User: The target is an OsmC family protein from an unclassified member of the Cyanobacteriota.

Target sequence: MAKVEVKPKPGHKYQLEITAGSHTIIADQPSSKGGSDGGPDPKELLLGALGACAAQTILMMAPSKKWDIQELTVKVSFTSNGSGGQDTYTEEIEVKGNLTAKELDGIKKMAERCPVMRAFTGTKTVNASITKI

Starting antibody Fv, numbered sequentially along each chain: VH: EVQLQESGPSLVKPSQTLSLTCSVTGDSKTSKSVSWIRKFPGNKLEYMGYINKYDDTIYHPSLKSRISITRDTSKNQYYLQLNSVTTEDTATYYCASSFMDVWGAGTTVTVSS VL: DIVLTQSPATLSVTPGDSVSLSCRASQSISSFLHWYQQKSHESPRLLIKYANQLFSGIPSRFSGSGSGTDFTLSINSVETEDFGMYFCQQTYDRPLTFGGGTKLEIK

Structure prediction before any mutation:
């Protein structure tokens, strides 16, 4: 079970301290939006979560799939399509190693099915949990 | 620069085990993955298998029952073992980087009585 | 196993000629085809990656083309140091396989 707490930092308009177990992450807003620019904004944290999930899923599966991953970069971006369309999240996987076309396709498919990506794309109603956190 | 060099016996008797060493020197930024390839008389090349940084191996299916690839990261050495050899295993054996852009000089092994 | 068939088996040319070497795959391998040169008493040398990407340090007289099943290595104005064996290799699926080679020799 994953739990985090998020609290405003005194002395800042939008800067937040996020506590995850023994770890601390700072979130903020850019100066252009009235923040202190002391950390990524919530959208950037979401992109980071998606990218980290993809990267970890690839690395965790690599031994059992015998993928020879020597270098790995996952780039995640968000494009708002405004009033005319749906938002697009793009995940670009760059990998170097002794990897066949079939293995590269397997890496891509595994990254698309990481647990955080599934939670992101599979919507569930959070019943009364807002009042209980 | 990365350099690879194979070493081992040039003559092995049938039914014995062929054991070769690949010594890797140079740039320590190179991945800890090594491939083994052999070239038969008549210029036929066969990709034998590799070992990656997790000590996982992938072998050519025809060799899977007889081949073992291992490594010693403290010595930066990689080992090929091929059991129960026959004259058909006579070849020049190469180790190469995982991208096969850097190859060792090769070592010729003859399997003969 | 994906079989790579190289032709011709031997190609005799005069320095200065331009040549093309063929590699044909038994199934589509997209662009996952690589070319190596091996001169007498030397180890293989990577020339072309992914059908058409010239490897670093390789002279521009070498080029590669093709996709799917039919691939070509071209040498524009052969030089005396180009004589030797040429192999194609696929990384589309395992086991990784090589072609039988083309010997480029002086006429």
């Amino acid at each position: 079970m994953a739990k985090v707490e998020v609290k405003p930092k005194p002395g800042h308009k939008y800067q937040l301290e996020i506590t995850a177990g023994s770890h601390t992450i700072i979130a903020d807003q850019p100066s252009s939006k009235g923040g202190s620019d002391g950390g990524p904004d919530p959208k950037e944290l979401l992109l980071g979560a998606l990218g980290a999930c993809a990267a970890q899923t690839i690395l965790m599966m690599a031994p059992s799939k015998k993928w020879d991953i020597q270098e790995l970069t996952v780039k995640v971006s968000f494009t708002s399509n405004g009033s005319g369309g749906q938002d697009t999240y793009t995940e670009e996987i760059e990998v170097k190693g002794n990897l066949t076309a079939k293995e590269l396709d397997g890496i891509k498919k595994m990254a698309e099915r990481c647990p955080v990506m599934r939670a992101f794309t599979g919507t569930k109603t959070v019943n009364a949990s807002i009042t209980k956190i | 620069e990365v350099q690879l060099q194979e070493s081992g016996p040039s003559l092995v008797k049938p039914s014995q085990t062929l054991s070769l060493t690949c010594s890797v020197t140079g740039d320590s930024k190179t991945s800890k993955s090594v491939s083994w390839i052999r070239k038969f008389p008549g210029n036929k090349l066969e990709y034998m298998g590799y070992i990656n940084k997790y000590d996982d191996t992938i072998y050519h299916p025809s060799l899977k029952s007889r081949i073992s690839i291992t490594r010693d990261t403290s010595k930066n050495q990689y080992y090929l073992q091929l059991n129960s050899v026959t004259t058909e295993d006579t070849a020049t054996y190469y180790c190469a980087s995982s991208f096969m852009d850097v190859w060792g000089a090769g070592t010729t092994v003859t399997v003969s009585s | 196993d994906i079989v790579l068939t190289q032709s011709p088996a031997t190609l005799s040319v005069t320095p200065g000629d331009s040549v093309s070497l063929s590699c044909r795959a038994s199934q589509s391998i997209s662009s996952f085809l690589h070319w190596y040169q091996q001169k007498s008493h030397e180890s293989p040398r990577l020339l072309i990656k992914y059908a058409n990407q010239l490897f670093s340090g390789i002279p521009s007289r070498f080029s590669g083309s093709g996709s799917g099943t039919d691939f070509t290595l071209s040498i524009n104005s052969v030089e005396t140091e180009d004589f030797g064996m040429y192999f194609c290799q696929q990384t589309y699926d395992r086991p990784l396989t090589f072609g039988g080679g083309t010997k480029l020799e002086i006429k």

Expert: All structures and binding changes described here are computed predictions, not experimental observations.

User: What does VL R94E, in CDR-L3, do?

Expert: Predicted affinity decreases sharply. VL Arg94 forms a salt bridge with target Glu103, hydrogen-bonds to the Asn98 backbone and rests against Thr100. The variant has no reliable pose, plausibly because glutamate puts a negative charge beside another.

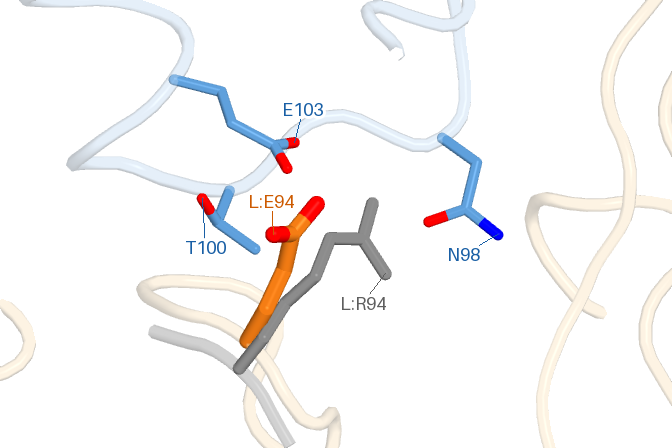
VL R94E overlaid on the reference pose, with the old side chain gray, the new one orange and target Asn98, Thr100 and Glu103 blue. Dashes in these pictures mark polar contacts in a single prediction; a bond that most other predictions lack is treated as absent in the text.

User: And VH N52D, in CDR-H2?

Expert: The modelled interaction gets much weaker. VH Asn52 only grazes target Lys66, Trp67 and Asp68, yet with aspartate the model cannot place the antibody confidently. Repulsion from Asp68 is a possible cause.

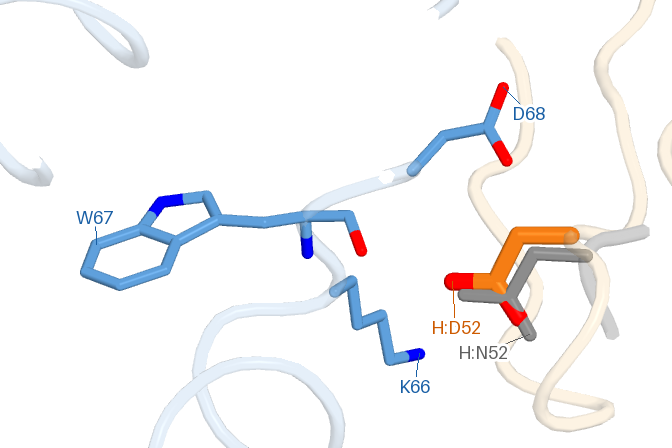
VH N52D overlaid on the reference pose, near target Lys66, Trp67 and Asp68.

User: What about VL R94S?

Expert: It scores far below the reference, still the starting design, and its pose is uncertain. Serine is neutral and too short to replace arginine's reach toward target Glu103. Losing arginine's contacts therefore seems costly even without added repulsion.

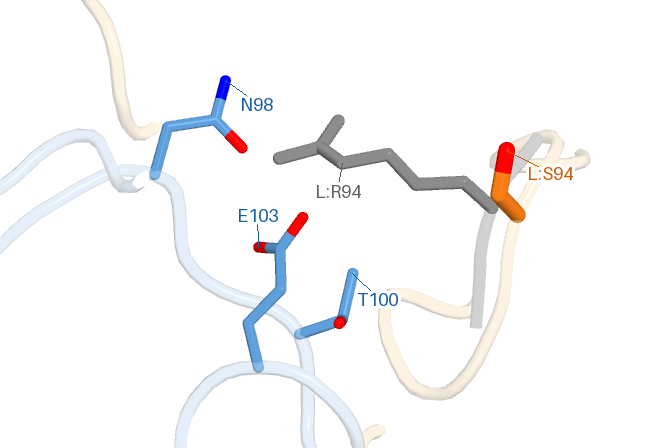
VL R94S overlaid on the reference pose, near target Asn98, Thr100 and Glu103.

User: How does VL F32R, in CDR-L1, fare?

Expert: This variant is less likely to bind, by the model. VL Phe32 lies against target Ala101 and Leu104, while arginine yields no dependable pose. That nonpolar patch of helix probably suits a ring better than a charge.

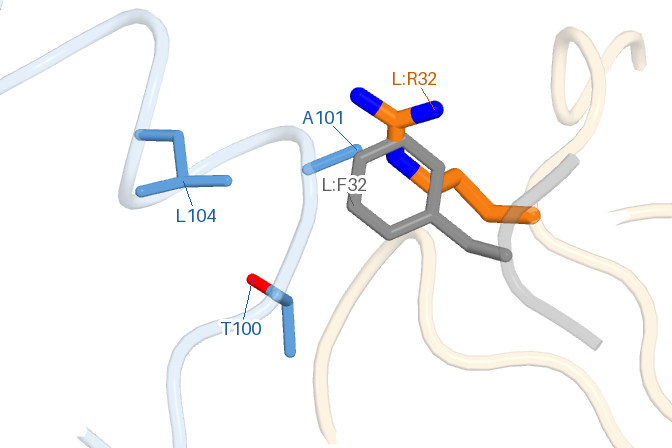
VL F32R beside target Thr100, Ala101 and Leu104.

User: What happens with VH V34W, in CDR-H1?

Expert: Predicted affinity increases, and this variant becomes the reference. Neither valine nor tryptophan touches the target consistently, and VH Ser98 loses its backbone hydrogen bond to target Asn98. The contacts do not explain the gain, though altered packing inside the antibody might.

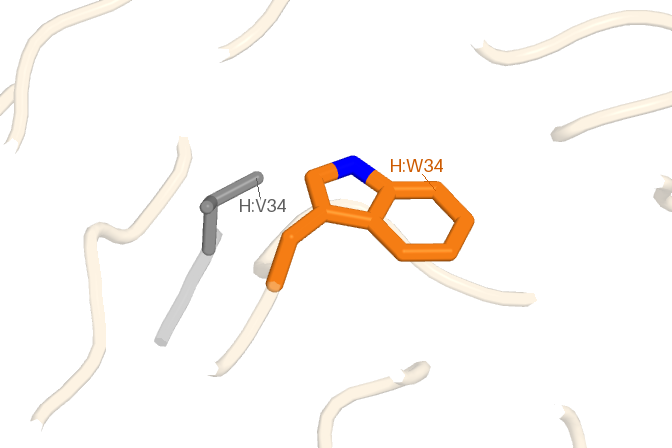
VH V34W, with no target residue close enough to show.

User: And VL Y92R, in CDR-L3?

Expert: The modelled interaction becomes far weaker. VL Tyr92 sits against target Ala101 and Lys102 and makes backbone-to-backbone hydrogen bonds with both. Arginine could offer the same backbone groups but gives no reliable pose, suggesting that the ring's packing matters or that a positive charge is unwelcome near Lys102.

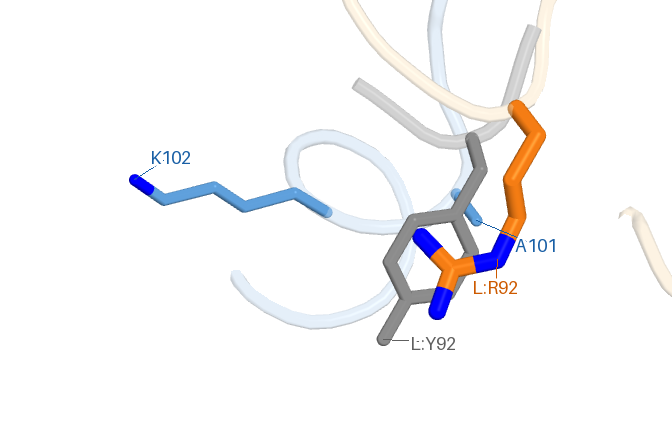
VL Y92R beside target Ala101 and Lys102.

User: What does VH S33I, in CDR-H1, do?

Expert: It scores below the reference. VH Ser33 hydrogen-bonds to target Asp68 and Gln70. Isoleucine has no hydroxyl to offer these polar partners, which may be why the model settles on no clear pose.

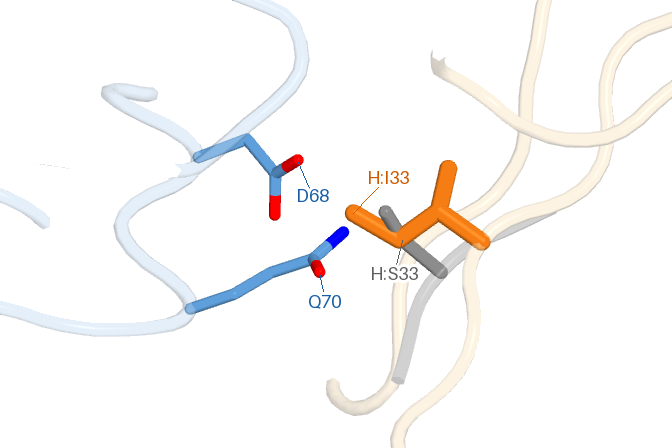
VH S33I beside target Asp68 and Gln70.

User: And VH S33H?

Expert: Predicted affinity decreases. Histidine keeps serine's hydrogen bonds to target Asp68 and Gln70 and adds packing against both, but VH Lys32 loses its backbone hydrogen bond to Gln70. The larger side chain may displace the loop, so polarity alone seems insufficient.

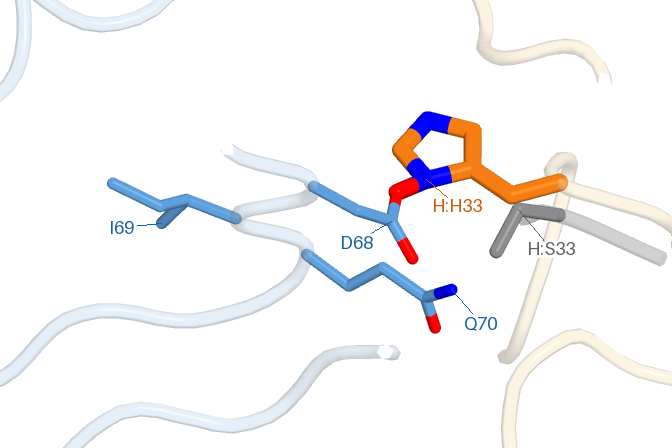
VH S33H beside target Asp68, Ile69 and Gln70.

User: What about VH S31G, in the same loop?

Expert: Predicted affinity is essentially unchanged, so the reference stays. Serine and glycine each just brush target Gln70, leaving little contact to gain or lose.

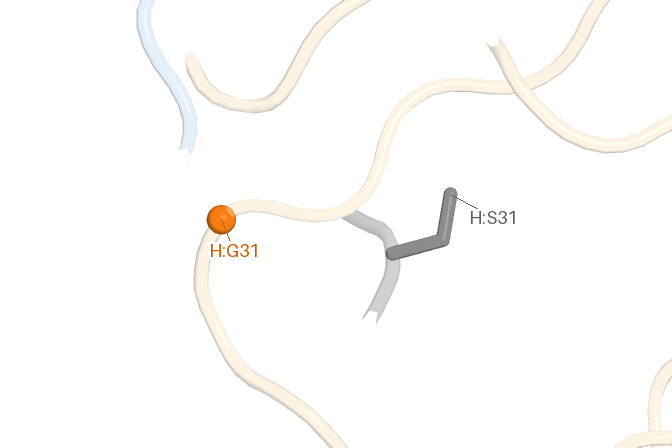
VH S31G, with the reference overlaid on the variant's pose and no target residue close enough to show.

User: How does VH S33L compare?

Expert: It is much less likely to bind, by the model, and has no trustworthy pose. Leucine cannot reproduce serine's hydrogen bonds to target Asp68 and Gln70. Together, the three replacements suggest this position needs to be both small and polar.

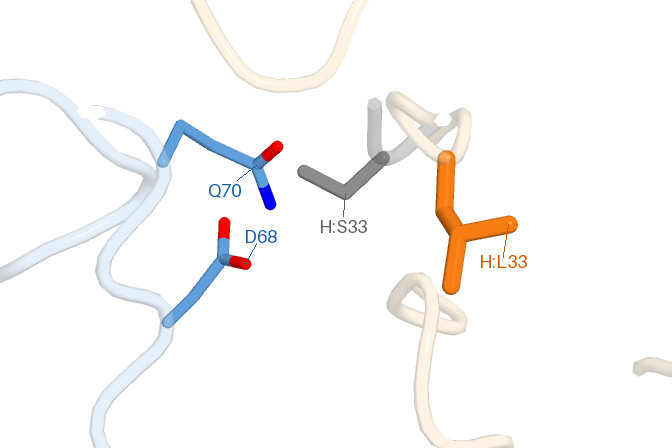
VH S33L beside target Asp68 and Gln70.

User: What happens with VH F99M, in CDR-H3?

Expert: The modelled interaction gets stronger, and the change joins V34W in the reference. Phenylalanine contacts target Lys96 and Gly97, methionine only Gly97. Next door, VH Ser98 gains a hydrogen bond to target Asp68 and recovers its backbone bond to Asn98, while VH Lys32 and Ser33 lose theirs to target Gln70. Flexible methionine may let the loop settle more favorably.

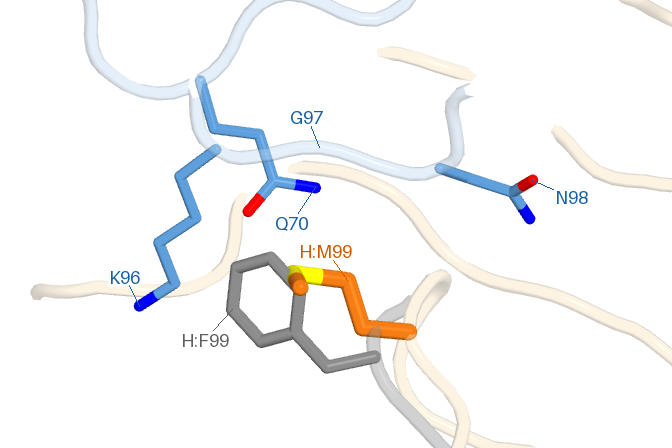
VH F99M beside target Gln70, Lys96, Gly97 and Asn98.

User: And its neighbor, with VH S98N?

Expert: That scores below the reference. VH Ser98 hydrogen-bonds to target Asp68, Gln70 and, through its backbone, Asn98. Asparagine keeps only the Gln70 bond. VH Ser33 regains its bond to target Gln70, but VH Met99 comes off target Gly97. Even modest extra bulk may disturb this network.

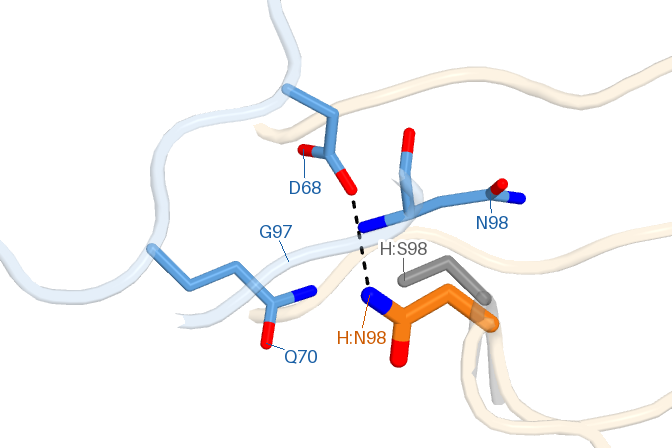
VH S98N beside target Asp68, Gln70, Gly97 and Asn98.

User: What does VH D56M, in CDR-H2, do?

Expert: It scores about level with the reference and is not kept. VH Asp56 skims target Pro63 and Lys66, whereas methionine packs against Pro63, with no evident benefit.

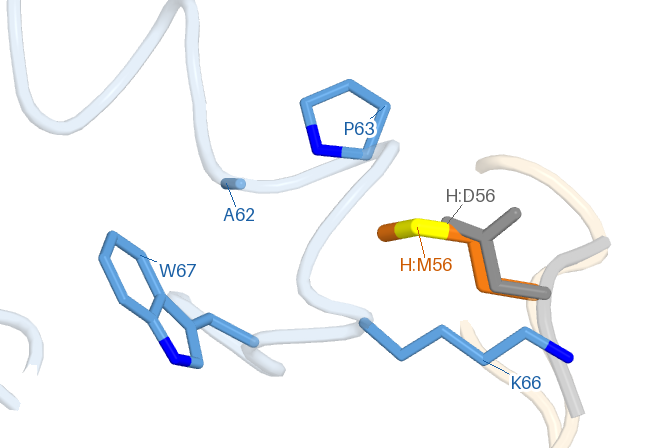
VH D56M beside target Ala62, Pro63, Lys66 and Trp67.

User: And VH D56G?

Expert: This variant is more likely to bind, by the model, and becomes the reference. Glycine keeps only aspartate's glancing contact with target Lys66. However, VH Asn52 now hydrogen-bonds to the target's Trp67 backbone and packs against Asp68, and VH Met99 reaches target Gln70. Backbone bonds from VH Thr57 to target Lys66 and from VL Thr91 to target Ala101 disappear. Since methionine also removes the charge, glycine's small size or backbone freedom is the likelier explanation.

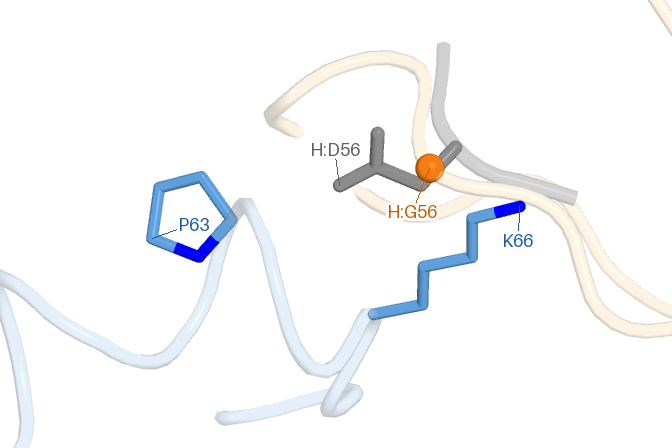
VH D56G beside target Pro63 and Lys66.

User: What about VH S98L?

Expert: Predicted affinity decreases steeply. Leucine trades serine's hydrogen bonds to target Asp68, Gln70 and Asn98 for packing against Asn98. VH Asn52 loses its bond to target Trp67, and VH Met99 leaves target Gln70 and Lys96. Backbone bonds gained by VH Thr57, VL Thr91 and VL Tyr92 apparently cannot compensate. As with asparagine, the result points to a need for serine's compact hydroxyl.

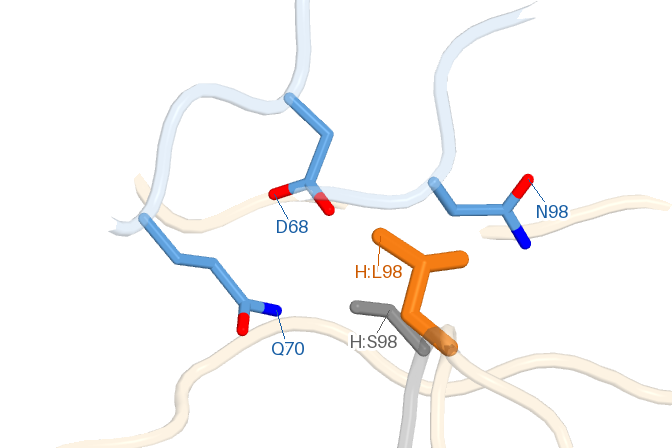
VH S98L beside target Asp68, Gln70 and Asn98.

User: How does VH N52W fare?

Expert: The modelled interaction gets weaker. Tryptophan preserves asparagine's bond to the target's Trp67 backbone, adds one to Asp68, and spreads across Ala62, Pro63, Trp67 and Asp68. Backbone bonds also form elsewhere, although VH Met99 loses contact with target Gln70. These richer contacts do not account for the decline, which might reflect strain from fitting a large ring.

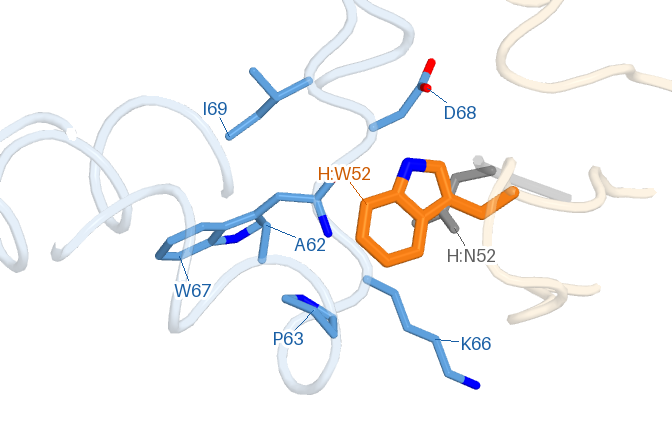
VH N52W beside target Ala62, Pro63, Lys66, Trp67, Asp68 and Ile69.

User: And VH Y54K, also in CDR-H2?

Expert: It scores above the reference and replaces it. Tyrosine leans on target Pro63, while lysine makes no lasting contact. VH Tyr50 gains a hydrogen bond to the target's Asp68 backbone, VH Lys53 switches from the backbone of target Ile69 to that of Gln70, and VL Thr91 regains its bond to target Ala101. VH Met99 loses its packing against target Gln70. Releasing the Pro63 contact may let the surrounding loops sit better.

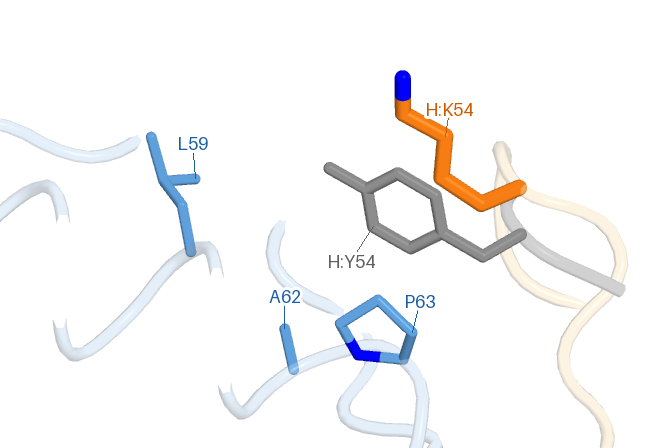
VH Y54K near target Leu59, Ala62 and Pro63.

User: Which design is best overall?

Expert: The one carrying VH V34W, Y54K, D56G and F99M, with VL unchanged. Its predicted affinity is far above that of the starting design.

Its sequence is: VH: EVQLQESGPSLVKPSQTLSLTCSVTGDSKTSKSWSWIRKFPGNKLEYMGYINKKDGTIYHPSLKSRISITRDTSKNQYYLQLNSVTTEDTATYYCASSMMDVWGAGTTVTVSS VL: DIVLTQSPATLSVTPGDSVSLSCRASQSISSFLHWYQQKSHESPRLLIKYANQLFSGIPSRFSGSGSGTDFTLSINSVETEDFGMYFCQQTYDRPLTFGGGTKLEIK

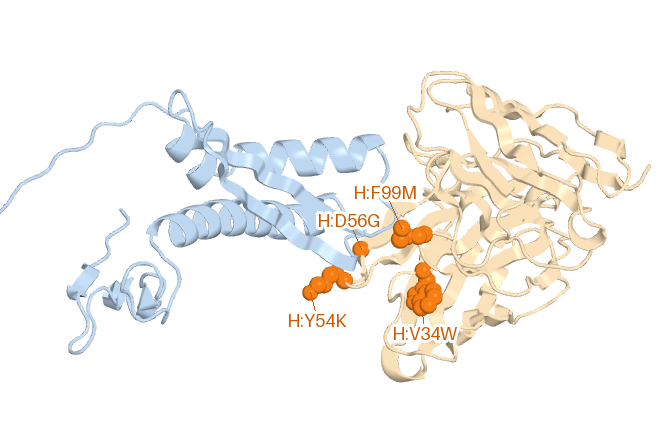
The whole final complex, with the target pale blue, the antibody pale orange and the changed side chains as orange spheres.

User: What does this target want from a binder?

Expert: The predictions favor compact polar side chains facing target Trp67, Asp68 and Gln70: serine at VH 33 and 98, and neutral asparagine at VH 52. VH Tyr47 and Tyr50 supply further hydrogen bonds, though no variant tests them. Along target Asn98 to Leu104, the model prefers the long, positive VL Arg94 opposite target Glu103, with aromatic rings at VL 32 and 92 against the helix.

Predicted gains come from around these anchors: tryptophan at VH 34, lysine at VH 54, glycine at VH 56 and methionine at VH 99, all apparently acting indirectly. The predictions argue against enlarging either serine, putting an acid or a large ring at VH 52, removing VL Arg94, or replacing those VL rings with arginine. Extra contacts alone do not assure a stronger modelled interaction.